# Design review: a nanobody against an Erythrobacteraceae peptidase

The starting design was a 119-residue nanobody (VHH) modelled against a peptidase from Erythrobacteraceae.

Target sequence, possibly a single domain of the protein: MKLEVSSSVIDAMLREAAKAAPHEACGVLLGRVDAALAHIVGIKPAANVATTPHIHFEIDSQTLIDCHRDARSGGPAVVGYYHSHPTGPASPSATDRSQAAGDRRVWAIIGEGQVRFWHDTADGFAELSCVIIPG

Starting nanobody: EVQLVESGGGVVQPGGSLRLSCAASGFTFSRSIMYWYRQAAGIERELIASIGIDGATDYVDSVKGRFTISRDNSENTMYLQMNSLRAEDTGLYYCAALVQRPSVINDYWGQGTLVTVSS

Predicted complex (target, then binder):
């Protein structure tokens, strides 16, 4: 799958990660997805409702419900999710890798001042290269 | 491990009814968003109904008023009551769940149950 990401989305995720530190930021990636291409054109920031938010994330259920409802109503598709690692790298944890379900969603992880993209496949997480689109 | 097992599919006449069930295990069912998808031959899988943690429901226009999604958190089971069935409702029906665990959010899928609407 090819991935295109608006530069404003990268900037927005970096800002959300900085604002949430030392807690993990999290939210929803919005855009379009088909079999060959994903376009991420926006985010929906969410409250992190985890009991230990400096090392875990949990996206608040209302944000998830609203995003899925909007997608069914002609709004942007849910491409995937993002979260930040305030003190760690922009990569999935060992636990996440052992728990991967192959749901074909895109994961954006912010860590160490960068955003990296991952695809949850049947064989585990694989890093996605992306084309950053001005705008 | 997460498991979703659909049942209740079968052959039915146009205008008939079926009730699908999805038995769930391996996660906190009451804290997950649940979905029904269907897939007709040669067509991409289509989201047709969803039910949130609070019981709020959404439907695609083609099934609204005919299908009812529901959940029973005490039995870890989701249902789809399908009334006024039409030939275009024929397909493989999938249960799906959006499950969150600490630092993990994933979709999970069942194997599907076949619904055939024919005269």
């Amino acid at each position: 799958m090819k991935l295109e990401v608006s530069s404003s989305v990268i900037d927005a995720m970096l800002r959300e990660a900085a604002k949430a530190a030392p807690h993990e930021a999290c939210g929803v990636l919005l855009g379009r997805v088909d079999a060959a291409l994903a376009h991420i054109v926006g985010i929906k920031p969410a409250a992190n409702v985890a009991t230990t938010p400096h090392i875990h994330f949990e996206i608040d259920s209302q944000t998830l419900i609203d995003c899925h409802r909007d997608a069914r109503s002609g709004g942007p598709a849910v491409v995937g999710y993002y979260h930040s690692h305030p003190t760690g790298p922009a990569s999935p944890s060992a636990t996440d890798r052992s728990q991967a379900a192959g749901d074909r969603r895109v994961w954006a992880i912010i860590g160490e001042g960068q955003v990296r993209f991952w695809h949850d496949t049947a064989d585990g997480f694989a890093e996605l290269s992306c084309v950053i689109i001005p705008g | 491990e997460v498991q979703l097992v659909e049942s209740g599919g079968g052959v039915v006449q146009p205008g008939g009814s079926l009730r699908l069930s999805c038995a769930a295990s391996g996660f906190t069912f009451s804290r997950s968003i649940m979905y029904w998808y269907r897939q007709a031959a040669g067509i991409e899988r289509e989201l047709i109904a969803s039910i949130g943690i609070d019981g709020a429901t959404d439907y695609v226009d083609s099934v609204k008023g005919r299908f009812t999604i529901s959940r029973d958190n005490s039995e870890n089971t989701m249902y789809l009551q399908m009334n006024s069935l039409r030939a275009e409702d024929t397909g493989l029906y999938y249960c799906a769940a959006l499950v969150q665990r600490p630092s993990v959010i994933n979709d999970y899928w069942g194997q599907g149950t076949l619904v055939t609407v024919s005269s």

Residues are numbered sequentially along each chain, without an antibody numbering scheme. The nanobody sat with its CDR3 along the target loop from His56 to Ile59, reaching across to target Gln99, Ala101, Asp103 and Arg105. Binder Ile105 nestled among target Phe57, Leu64, Tyr81 and Trp107. CDR1, CDR2 and framework Leu47 met the target helix bearing Ser61, Leu64, Ile65, Arg69 and Arg72, while binder Arg31 formed a salt bridge with target Glu58.

All structures and effects on binding were computed, and none was tested by experiment. Each round made one mutation in the best nanobody so far, called the reference.

## Round 1: p.Gln100Arg

Replacing CDR3 Gln100 with arginine underperformed the starting design in silico. The glutamine had rested against target Glu58 and Ile59 and hydrogen-bonded to the Ile59 backbone. The variant could not be placed reliably, so its contacts were unknown. A positive charge near target Glu58 apparently did not make up for glutamine's fit.

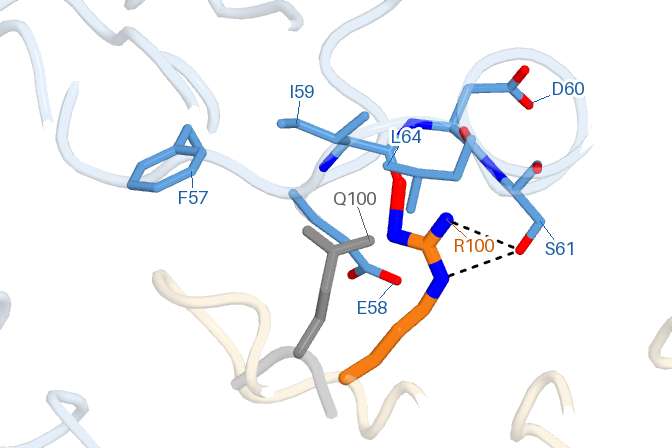
Close-up of p.Gln100Arg, with the old side chain in gray, the new one in orange, and target residues including Glu58 and Ile59 in blue. Dashes in these pictures mark polar contacts in a single prediction; the text follows the consensus of the predictions, so the two can differ.

## Round 2: p.Gly52Asp

In CDR2, p.Gly52Asp was predicted to stabilize the complex. Glycine had only grazed target Ile65, whereas aspartate packed against it and formed salt bridges with target Arg69 and Arg72. These arginines lay about one helical turn apart, and supplying a carboxylate within reach of both probably explained the gain. This variant became the reference.

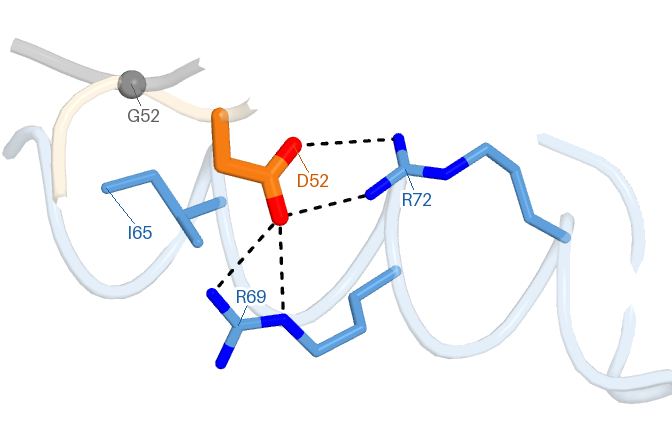
The p.Gly52Asp site with target Ile65, Arg69 and Arg72.

## Round 3: p.Asn106Ser

Serine in place of CDR3 Asn106 was predicted to be tolerated, with essentially no change. Asparagine had hydrogen-bonded to the backbone of target Gln99 and leaned on Ala101, while serine merely brushed target Ala101, Asp103 and Asp120. That suggested the asparagine's contacts were worth little on balance. The mutation was not carried forward.

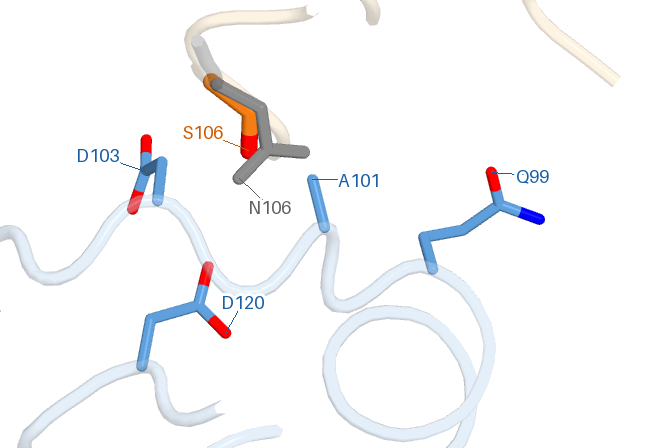
The p.Asn106Ser site with target Gln99, Ala101, Asp103 and Asp120.

## Round 4: p.Asp107Ala

Predicted affinity was much lower with p.Asp107Ala in CDR3. The aspartate had formed a salt bridge with target Arg105, and its backbone had hydrogen-bonded to target Asp103. The alanine variant had no dependable modelled position. Removing the carboxylate would relieve any repulsion from target Asp103, but the pairing with Arg105 seemed to matter far more.

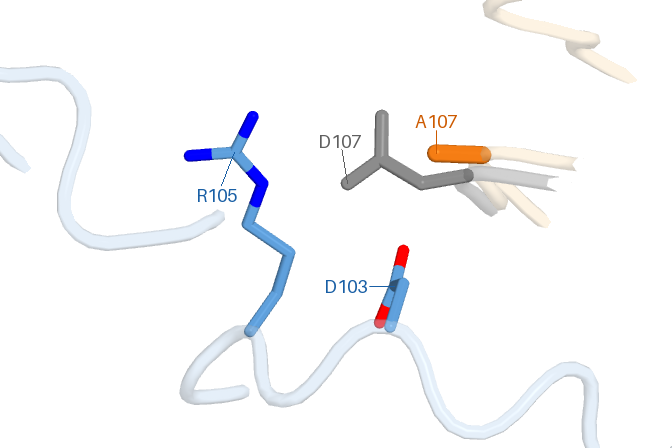
View of p.Asp107Ala beside target Asp103 and Arg105.

## Round 5: p.Gln100His

Histidine at CDR3 position 100 was predicted to be severely damaging. No trustworthy arrangement emerged to compare with glutamine's contacts at target Glu58 and Ile59. Taken with the arginine result, this suggested that the site suited a slim, neutral amide able to reach the target backbone, which neither a ring nor a longer charged chain could imitate.

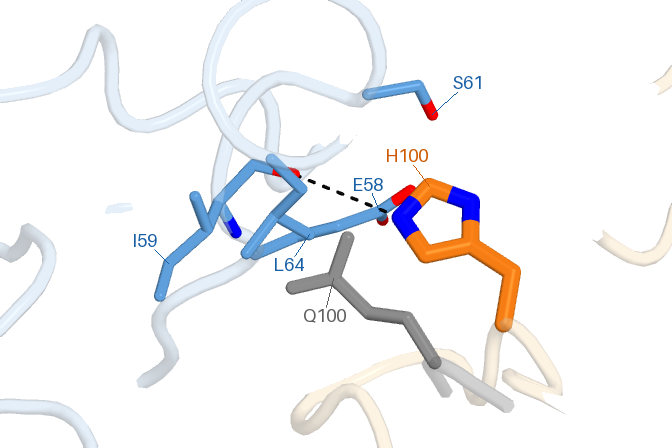
View of p.Gln100His beside target Glu58, Ile59, Ser61 and Leu64.

## Round 6: p.Asp107Lys

The CDR3 charge reversal p.Asp107Lys was expected to give a much weaker binder. It put a positive side chain where aspartate had paired with target Arg105. Repulsion was plausible, although the variant's placement was too uncertain to show it, and alanine had already suggested that losing the aspartate was costly enough. Nearby target Asp103 evidently offered no rescue.

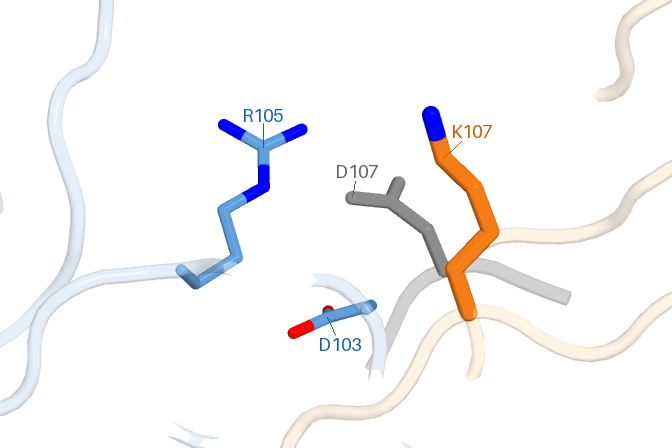
Target Asp103 and Arg105 around p.Asp107Lys.

## Round 7: p.Asp54Gly

Changing CDR2 Asp54 to glycine was predicted to destabilize the complex. In the reference, this aspartate had formed a salt bridge with target Arg69, and glycine kept no consistent contact. The basic face of the helix therefore appeared to benefit from this acid even with binder Asp52 present. Asp54 was retained.

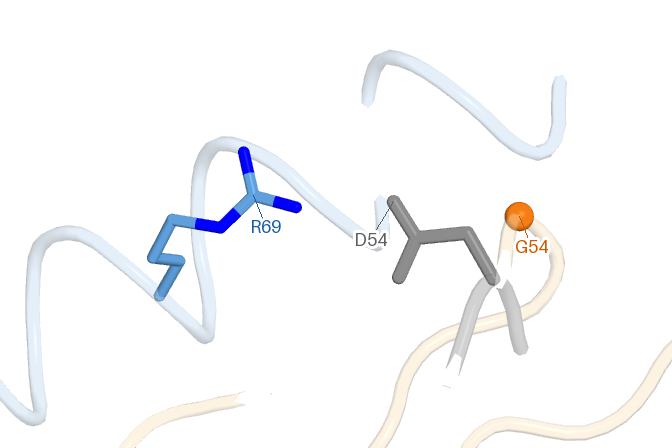
Close-up of p.Asp54Gly with target Arg69.

## Round 8: p.Asn106Gly

Glycine at CDR3 position 106 outperformed the reference in silico. It gave up asparagine's hydrogen bond to the target Gln99 backbone and its packing against Ala101, keeping only glancing contact with target Ala101 and Asp103. The contacts did not explain the gain. Since serine had made no difference, glycine may have allowed a backbone shape less accessible to either residue. The mutation joined p.Gly52Asp in the reference.

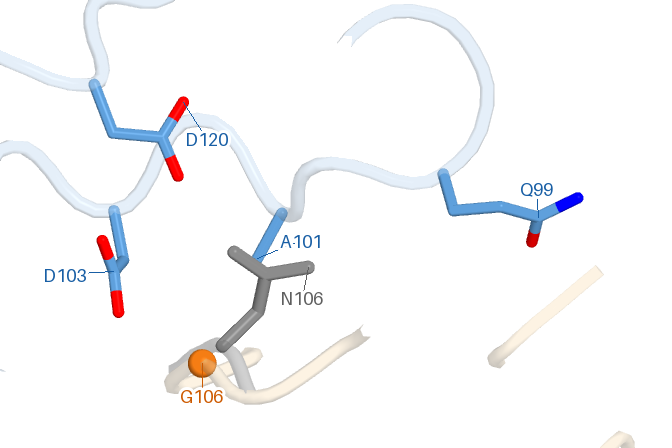
Target Gln99, Ala101, Asp103 and Asp120 around p.Asn106Gly.

## Round 9: p.Ser50Phe

With p.Ser50Phe in CDR2, predicted affinity was lower. Serine had both packed against and hydrogen-bonded to target Arg72. Phenylalanine kept only the packing, and binder Asp52 lost its salt bridge to the same arginine. Elsewhere, binder Leu98 gained contact with target Leu64, and binder Tyr108 gained a hydrogen bond to the target Gln99 backbone. These apparently did not repay the disruption around Arg72, and serine stayed.

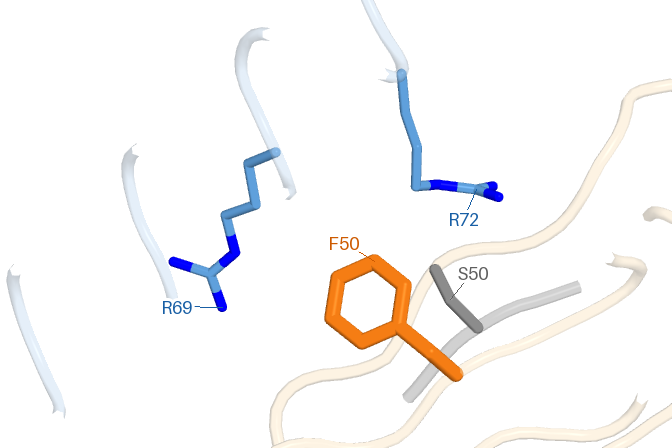
The p.Ser50Phe site with target Arg69 and Arg72.

## Round 10: p.Val104Gly

The CDR3 mutation p.Val104Gly was predicted to be advantageous. Valine had lain against target Gln99 in the reference, while glycine only skimmed target Phe57 and Gln99, so direct contacts offered no explanation. Extra backbone freedom may have helped its binder neighbours, Ser103 and Ile105, settle against target Phe57. This variant became the reference, carrying Asp52, Gly104 and Gly106.

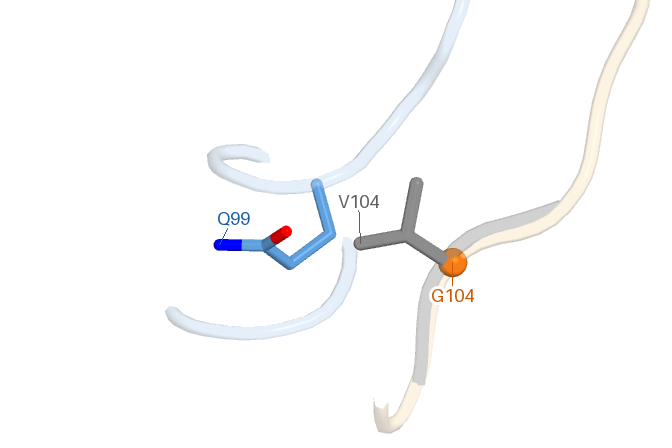
View of p.Val104Gly beside target Gln99.

## Round 11: p.Asp107Asn

Asparagine at CDR3 position 107 underperformed in silico. It preserved the backbone hydrogen bond to target Asp103, but the salt bridge with target Arg105 became an ordinary hydrogen bond. Because the amide closely matches aspartate in shape, the loss pointed to the value of the charge. The surviving polar contacts may explain why the penalty was milder than with alanine or lysine.

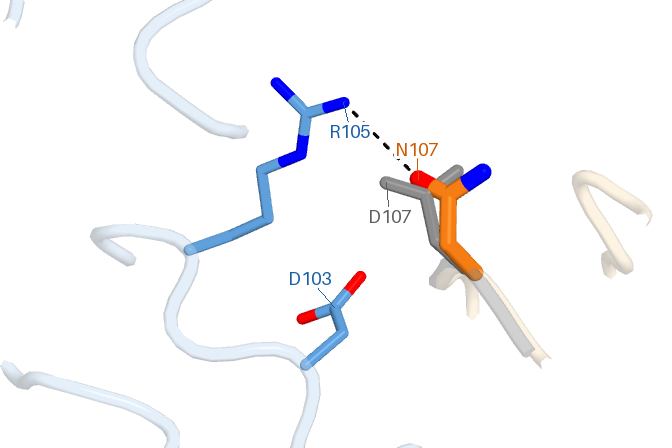
Close-up of p.Asp107Asn with target Asp103 and Arg105.

## Round 12: p.Tyr35Glu

In CDR1, p.Tyr35Glu was predicted to destabilize the complex greatly. Tyrosine had made only faint contact with target His68 and Arg72, and the variant could not be positioned with confidence. Such light contact did not account for so large a loss. The ring may have supported the nanobody's own loops, a role glutamate would fill poorly despite the nearby target arginine.

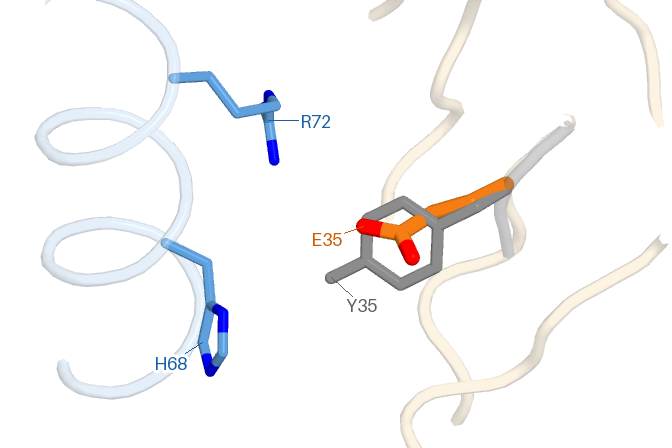
The p.Tyr35Glu variant laid onto the earlier design's pose, with target His68 and Arg72.

## Round 13: p.Gly106Met

The variant with methionine at CDR3 position 106 was expected to be a far weaker binder. Glycine had lightly touched target Ala101 and Asp103, whereas methionine left the binding geometry unresolved. With asparagine and serine about equal and glycine ahead, the position seemed to accept short side chains but to prefer none, perhaps because of limited room or the loop's shape.

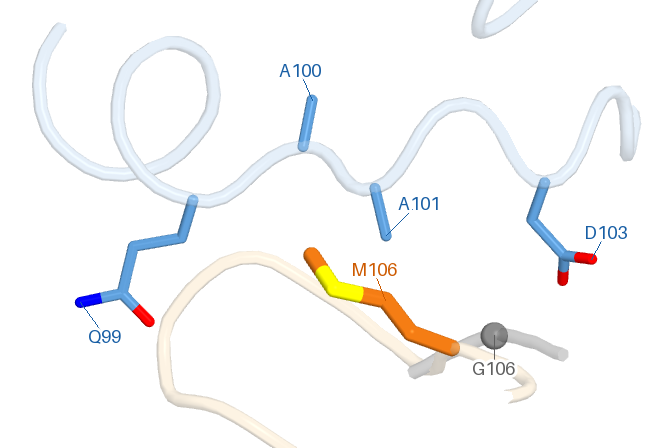
Target Gln99, Ala100, Ala101 and Asp103 around p.Gly106Met.

## Round 14: p.Asp58Tyr

Exchanging CDR2 Asp58 for tyrosine left predicted affinity about the same. The reference's salt bridge from this position to target Arg72 gave way to packing against that arginine, while binder Ser50 lost its own packing there. Aromatic rings can associate favorably with arginine, so the changes may have offset one another. The reference kept aspartate.

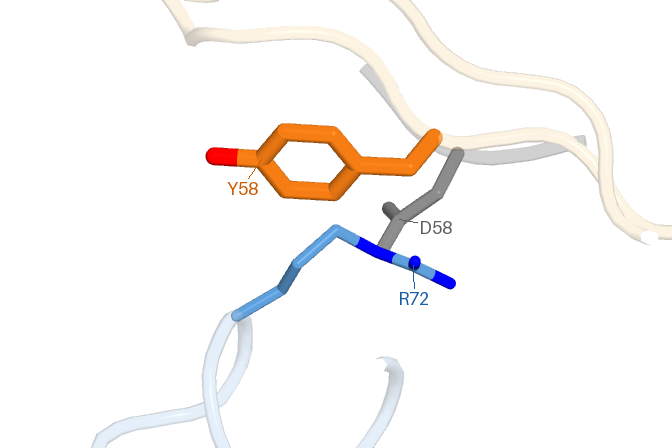
The p.Asp58Tyr site with target Arg72.

## Round 15: p.Leu98Phe

The CDR3 mutation p.Leu98Phe was predicted to be highly damaging. Leucine had rested on target His68, and phenylalanine reached target Leu64 and Tyr81 as well. However, binder Ser103 lost its hydrogen bond to target His56. The larger ring may have shifted CDR3 out of its preferred fit, although the contacts alone hardly explained the size of the loss. Leucine was kept.

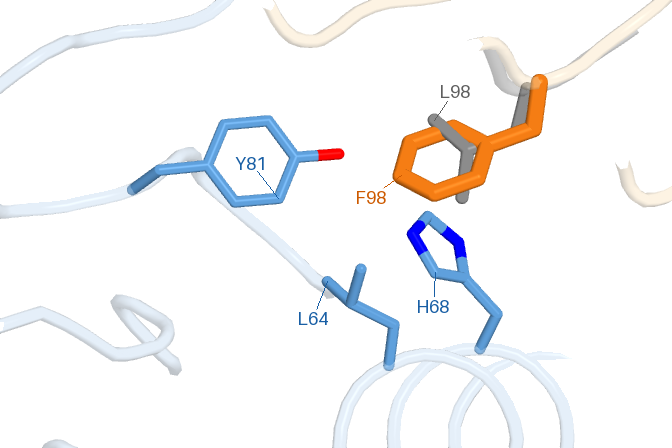
View of p.Leu98Phe beside target Leu64, His68 and Tyr81.

## The combination of p.Gly52Asp, p.Val104Gly and p.Asn106Gly

The best design overall was the reference established in round 10. With these three mutations, it was expected to be a much stronger binder than the starting nanobody, and its interface was modelled with confidence.

Final nanobody: EVQLVESGGGVVQPGGSLRLSCAASGFTFSRSIMYWYRQAAGIERELIASIDIDGATDYVDSVKGRFTISRDNSENTMYLQMNSLRAEDTGLYYCAALVQRPSGIGDYWGQGTLVTVSS

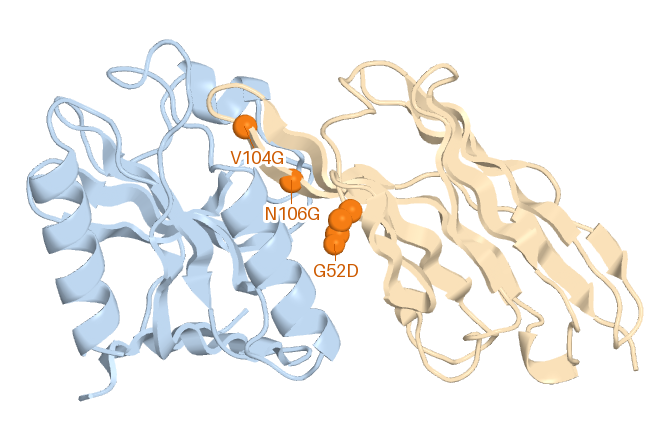
The whole final complex, with the target in pale blue, the binder in pale orange, and side chains that differ from the start as orange spheres.

## What the predictions favored against this target

At the target helix, the predictions favored acidic and small polar partners for Arg69 and Arg72. Binder Asp52 engaged both, Ser50 hydrogen-bonded to Arg72, and Asp54 was preferred over glycine. Binder position 58 was more permissive, accepting aspartate or tyrosine.

In CDR3, they favored glutamine at 100 against the target Ile59 backbone, a negative charge at 107 facing target Arg105, and leucine at 98 beside target His68. Glycine was preferred at binder positions 104 and 106, flanking the hydrophobic Ile105 that lay against target Phe57, Leu64 and Tyr81. Binder Ile105, Ser103 and Arg31 contacted the target in both the starting and final models, but were never varied.

The changes to avoid, on these predictions, were replacing binder Gln100 with arginine or histidine, neutralizing or reversing Asp107, trading Tyr35 for an acid, and adding bulk at binder positions 50, 98 or 106.